# Mutating a nanobody against a short-chain dehydrogenase/reductase

Our target is a putative short-chain dehydrogenase/reductase from Sphingomonadales: MFDFTGSHVLVTGGSSGIGAGIATAFLQAGARVIITGTRDTVEPELIPPGADYLPLRLHDRDSIHSLARELDKIDILVNNAGGTAVPEDFDAAIDANLKGVHALTTACLPLLAQSDHDGGGAVVTIASMMAIFGNSIFPGYSAAKAGLLLLTKSLAQQWGAKGVRINAVAPGPVRTRMTERYADDPAYGPATAQRMALGRWGTPEDIAGPTLFLASSAARFITGECLVASGGYMIAEA

Our binder starts as this nanobody: QVQLVESGGGLVQAEGSLRLSCLVSGDVPDDLSAGWYRQAPGKQREFVARIGWSGNINYADSVRGRFTISKDNSKKTLYLQMGSLQPEDTAVYYCRLLHRNIYWGQGTQVTVSS

Here is the predicted structure of the unmutated complex.
Amino acid sequence: MFDFTGSHVLVTGGSSGIGAGIATAFLQAGARVIITGTRDTVEPELIPPGADYLPLRLHDRDSIHSLARELDKIDILVNNAGGTAVPEDFDAAIDANLKGVHALTTACLPLLAQSDHDGGGAVVTIASMMAIFGNSIFPGYSAAKAGLLLLTKSLAQQWGAKGVRINAVAPGPVRTRMTERYADDPAYGPATAQRMALGRWGTPEDIAGPTLFLASSAARFITGECLVASGGYMIAEA
Amino acid sequence: QVQLVESGGGLVQAEGSLRLSCLVSGDVPDDLSAGWYRQAPGKQREFVARIGWSGNINYADSVRGRFTISKDNSKKTLYLQMGSLQPEDTAVYYCRLLHRNIYWGQGTQVTVSS
Repeated sequence: MFDFTGSHVLVTGGSSGIGAGIATAFLQAGARVIITGTRDTVEPELIPPGADYLPLRLHDRDSIHSLARELDKIDILVNNAGGTAVPEDFDAAIDANLKGVHALTTACLPLLAQSDHDGGGAVVTIASMMAIFGNSIFPGYSAAKAGLLLLTKSLAQQWGAKGVRINAVAPGPVRTRMTERYADDPAYGPATAQRMALGRWGTPEDIAGPTLFLASSAARFITGECLVASGGYMIAEA
Repeated sequence: QVQLVESGGGLVQAEGSLRLSCLVSGDVPDDLSAGWYRQAPGKQREFVARIGWSGNINYADSVRGRFTISKDNSKKTLYLQMGSLQPEDTAVYYCRLLHRNIYWGQGTQVTVSS
């Protein structure tokens, strides 16, 4: 569908779930891909064929700076790393999901501005429907994700003149290894699917397509936007 | 199996020079992405220099202007030319390669006497 031959892509959190789906899609489109995870090394089975792996811990400024020093060229940054914990530590959620993402993006932006990729350098941040709907279990994660939506607009305003486009994707419910216990639950899984107009849980591939689109030259006039990829999750009044 | 073998370390007087080499063997791409790190006694391993696939180079502030990193892709060899050496440069110097995962060499000792 898209051709990213010659492009250099960084996908944070790319060893599993949505991140692995995105990384695989970029590799299939001809890109050179670096993925990250929190460990210093990972099992080779977790590295998509053709990708390189580097460690990244978003709560650790030294880790972010070390990753940035390793980047040779970057045309596309996909901010997918982050996550939730139970019980949630509010400060830790903000540190990793908002402040860490901002620090990494800021470190990459000068390199992205030098990109000769068709359509310019691009950032795609993986937000969440939790950026839009409140959540009693993860208020810090939700606040961080909502903050990323507005940060997307602010950074797009700052870096547009430098040729960098900055957008977000907000996934709805997606079946991954982390969520399969909910997706496969005989009551919760179907109930959640009913809240989506498409009537099904998404897949990592359902998020990869919109991500590649926003990174592509087809999106050359799109910046500061959030594309909801949710199968129509809760778009109608009861 | 990917292996990294450093050489060229040794004892040198302050203001002296050394050239470190790192031979990369195994099934690796021609366009190396590699670097040098060092670890002084009692300290954490720290970044020294890197050179990427396209030839882009980064140095630690403490060595900028004194050290030069280079590579020979056809020989799969990484070099570190160290000039104006000071006692603070005393450390074990490690070669580091990115190829799917990170690989480290065994290290080579550099000792700078005053």

The site spans target H8–V9, R32–I34, T41–P55 and R69–K73. Numbering is sequential along each chain, with no antibody scheme. All structures and outcomes here are computed, not measured: they are a prediction model's presumably reasonable guesses. Each step mutates the best design so far, which we call the parent.

## Step 1: D31P and G52I

Binder D31 forms a salt bridge with target R32, while binder G52 grazes target D72. The pair ranks lower. I52 rests against target D72, but proline cannot keep the bridge, a plausible cost.

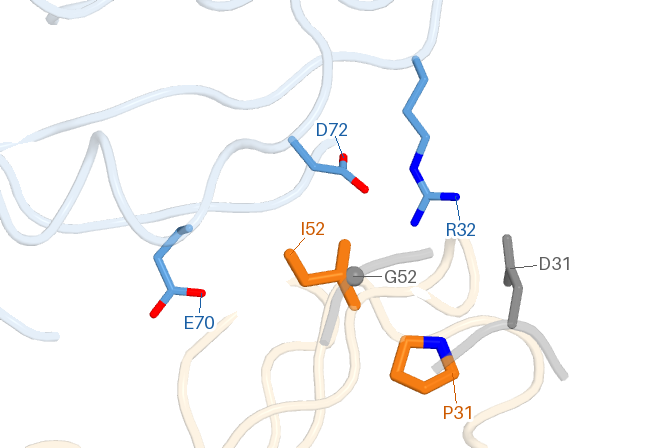
G52I and D31P near target R32, E70 and D72, with old side chains gray, new ones orange and target residues blue. Each close-up shows one of several predicted models, with close polar atoms joined by dashes; only those that persist from model to model count as bonds in the text.

## Step 2: G52S and L98R

We change the same glycine along with binder L98, which lies against target D52 and L54. Predicted affinity decreases sharply. No reliable pose emerges, so we can only suspect that arginine suits leucine's spot poorly.

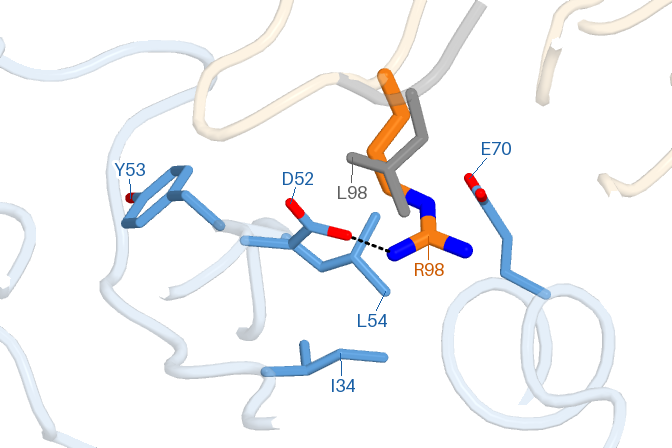
L98R beside target D52, Y53 and L54.

## Step 3: G52I and R96S

Now binder G52 changes with binder R96, a salt-bridge partner of target E70. The calculation strongly disfavors this and cannot place the binder with confidence. Losing the charge pair may matter, as may crowding at binder position 52.

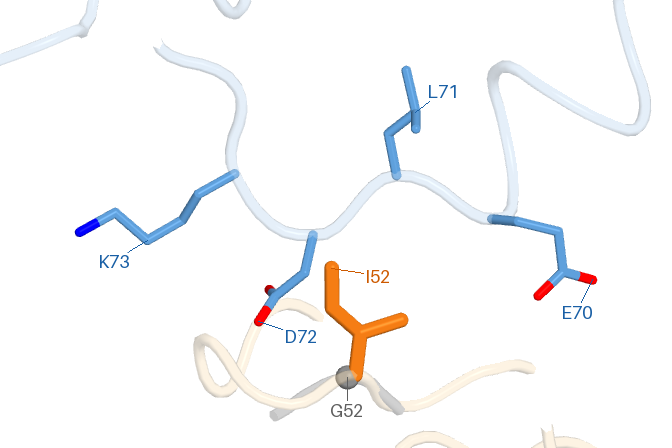
G52I, overlaid on the parent's pose, near target E70 and D72.

## Step 4: W53E and N101Q

Binder W53 leans on target R32, I34 and D72, while binder N101 meets target T41 and V42. These mutations are predicted to be harmful. Q101 adds contacts, and E53 pairs with target R32, but binder D31 loses that bridge. Exchanging bridges probably cannot repay the lost aromatic packing.

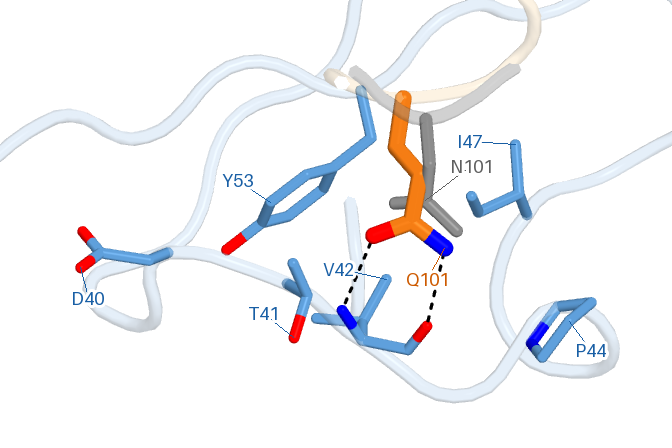
N101Q among target T41, V42, I47 and Y53.

## Step 5: L98G and I102S

Binder L98 and I102, in CDR3, both cover target L54. The variant ranks far lower. Its pose is uncertain, but removing both nonpolar side chains likely dismantles a hydrophobic patch.

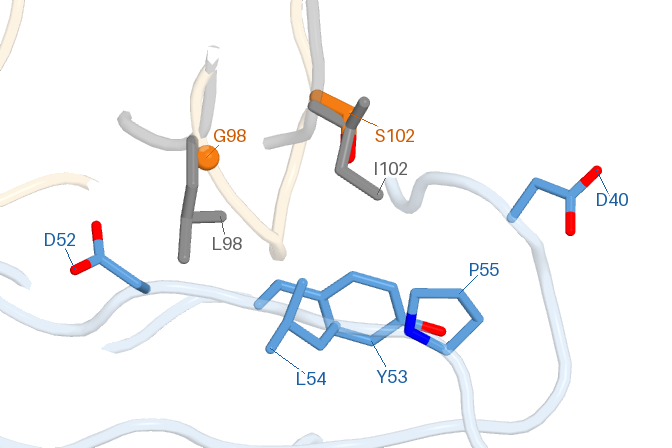
L98G and I102S, overlaid on the parent's pose, near target D52, L54 and P55.

## Step 6: N56K and N58E

In CDR2, binder N56 hydrogen-bonds to target D72, and binder N58 brushes target R69. Predicted affinity increases, and we carry both mutations forward.

K56 holds target D72 through packing and a backbone hydrogen bond, while E58 stays peripheral. Binder W53 gains contact with target V9 and V33, though some packing is lost elsewhere. Both new charges complement their target neighbors, but neither forms a salt bridge, so the benefit may be indirect.

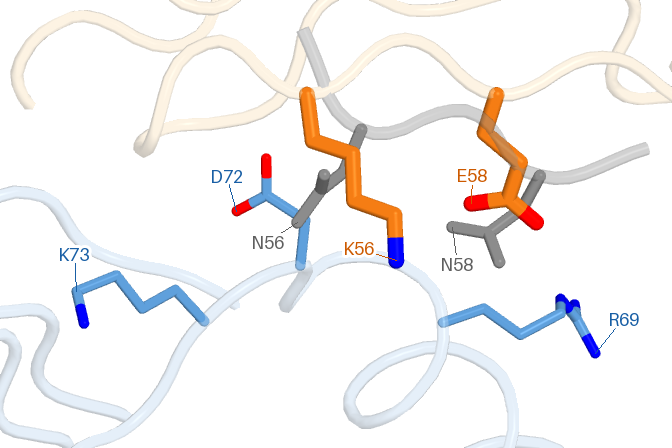
N56K and N58E near target R69, D72 and K73.

## Step 7: L98F and I102T

We return to the binder pair covering target L54. The change is predicted to be very harmful. Without a trustworthy pose, we cannot tell whether phenylalanine is too bulky, threonine too polar, or both.

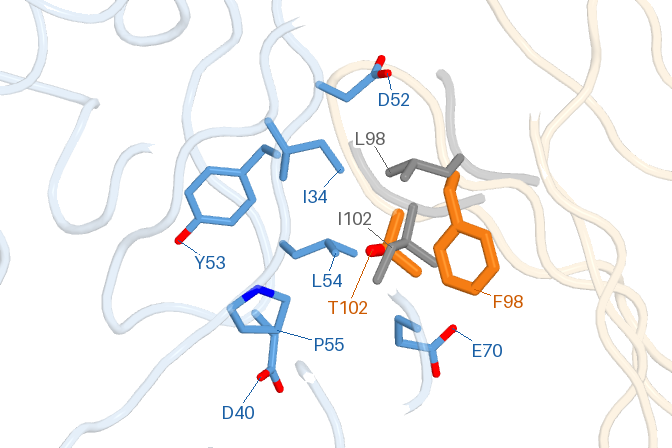
L98F and I102T around target D52, L54 and P55.

## Step 8: L32A and H99Y

Binder L32 has no stable target contact, and binder H99 only skims target D52. The calculation favors this pair, which joins the parent.

Both new residues hardly reach the target, but binder D31 gains a backbone hydrogen bond to target R32. Perhaps the smaller alanine lets CDR1 settle, though we cannot credit either mutation alone.

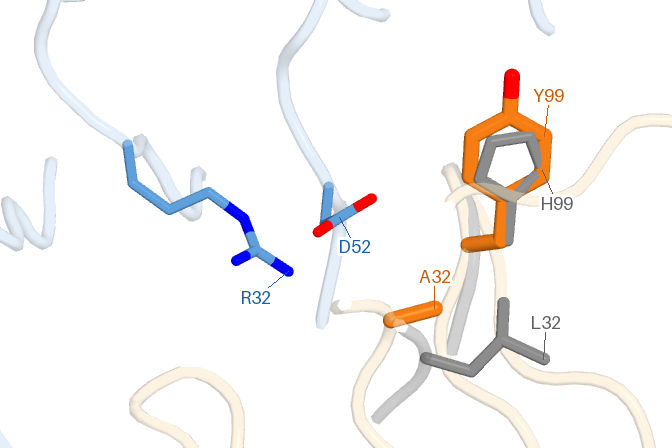
H99Y and L32A with target R32 and D52.

## Step 9: A32W and R100V

Binder A32 grazes target R32, while binder R100 hydrogen-bonds to target P44, I47, D52 and Y53. We see a large decrease in predicted affinity.

V100 keeps the main-chain bonds to target D52 and Y53 but loses the bonds to the backbone of P44 and I47. W32 finds no steady partner, and binder D31 loses its salt bridge. Either loss could contribute.

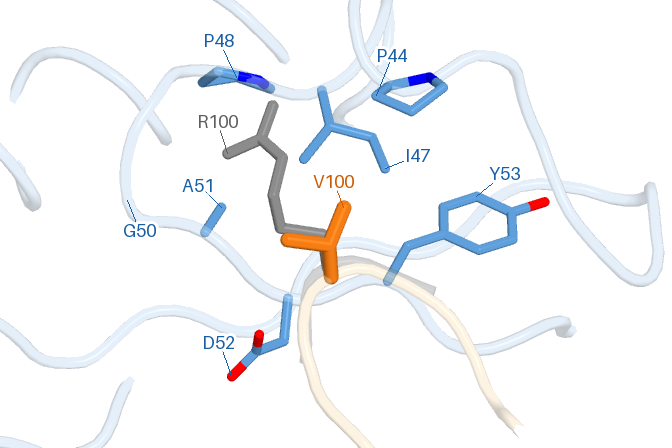
R100V near target P44, I47, D52 and Y53.

## Step 10: W53E and I102V

Binder W53 now nestles among target H8, V9, R32–I34, L71 and K73, and binder I102 still contacts target L54. This step ranks far below the parent.

Again E53 pairs with target R32 while binder D31 lets go, and V102 makes only glancing contacts. Lost nonpolar packing at both positions is the likely problem.

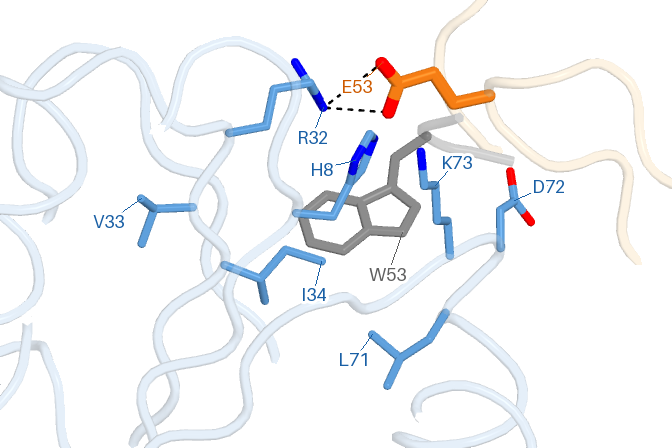
W53E among target H8, R32, I34 and D72.

## Step 11: D31E and Y99D

Binder D31 grips target R32 by salt bridge and backbone hydrogen bond, and binder Y99 skims target D52. The pair is heavily disfavored by the calculation.

Despite keeping the charge, the longer E31 loses both interactions, suggesting that geometry matters. D99 puts a negative charge beside target D52, probably adding repulsion.

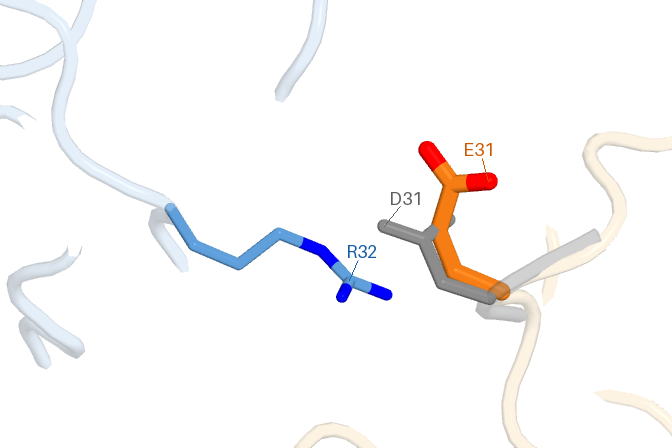
D31E beside target R32.

## Step 12: S33V and R100F

Binder S33 lightly touches target R32, and binder R100 bonds to the target backbone at P44 and I47. Predicted affinity falls steeply.

Binder V33 remains marginal. F100, like valine earlier, keeps the main-chain bonds and packing against target I47, but its side chain cannot donate hydrogen bonds. That shared loss points to arginine's polar tip.

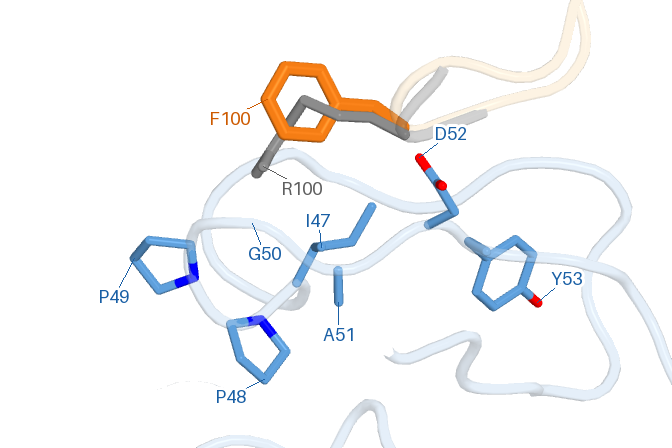
R100F near target I47, D52 and Y53.

## Step 13: G52S and E58Y

Binder G52 and E58 just reach target D72 and R69, respectively. The result ranks lower.

Both new residues hydrogen-bond to target D72, yet binder D31 and W53 lose their backbone bonds to target R32. The additions may come at the expense of a better overall fit.

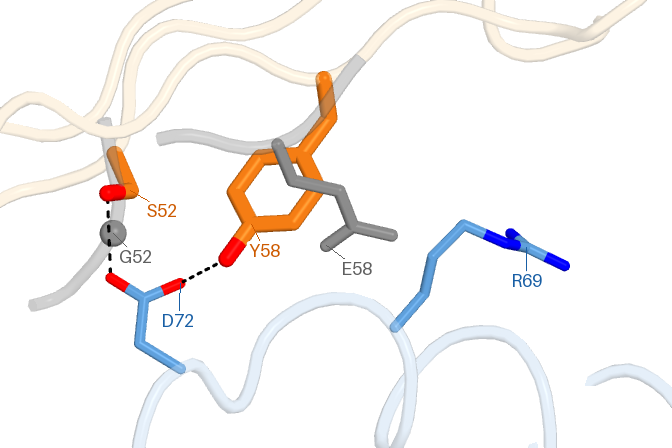
E58Y and G52S with target R69 and D72.

## Step 14: W53I and N101Q

Binder W53 fills its broad niche, and binder N101 touches target T41 and V42. The calculation disfavors the change.

Q101 adds contact with target I47, but I53 retains only packing with target H8 and a backbone bond to target D72. Hydrophobicity without tryptophan's size seems insufficient, although N101Q is never tested alone.

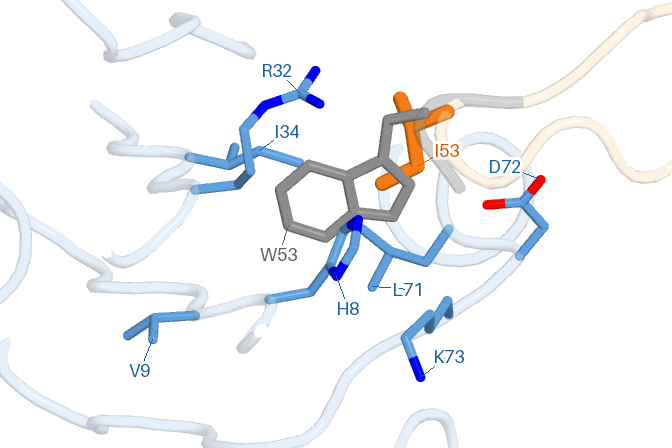
W53I among target H8, V9, R32 and D72.

## What this target wants

The best design carries L32A, N56K, N58E and H99Y, and ranks far above the start, with a confidently predicted interface: QVQLVESGGGLVQAEGSLRLSCLVSGDVPDDASAGWYRQAPGKQREFVARIGWSGKIEYADSVRGRFTISKDNSKKTLYLQMGSLQPEDTAVYYCRLLYRNIYWGQGTQVTVSS

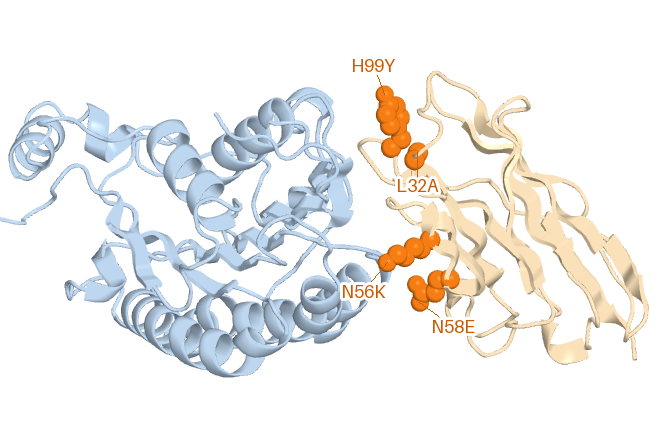
The final complex, with the target pale blue, the binder pale orange and mutated side chains as orange spheres.

Since mutations come in pairs, our lessons for single positions are inferences. The predictions favor a large aromatic at binder 53, aspartate at binder 31 facing target R32, and arginine at binder 100 to bond with the target backbone. They favor aliphatic side chains at binder 98 and 102 over target L54. Binder Y37, R50 and R96 supply polar partners for target E70, as binder S54 and K56 do for target D72.

The predictions disfavor shrinking binder W53, making binder 100 nonpolar, or placing an acid beside target D52. Every variant replacing binder G52 also ranks lower. The predicted gains come from changes around the main anchors that leave those anchors in place.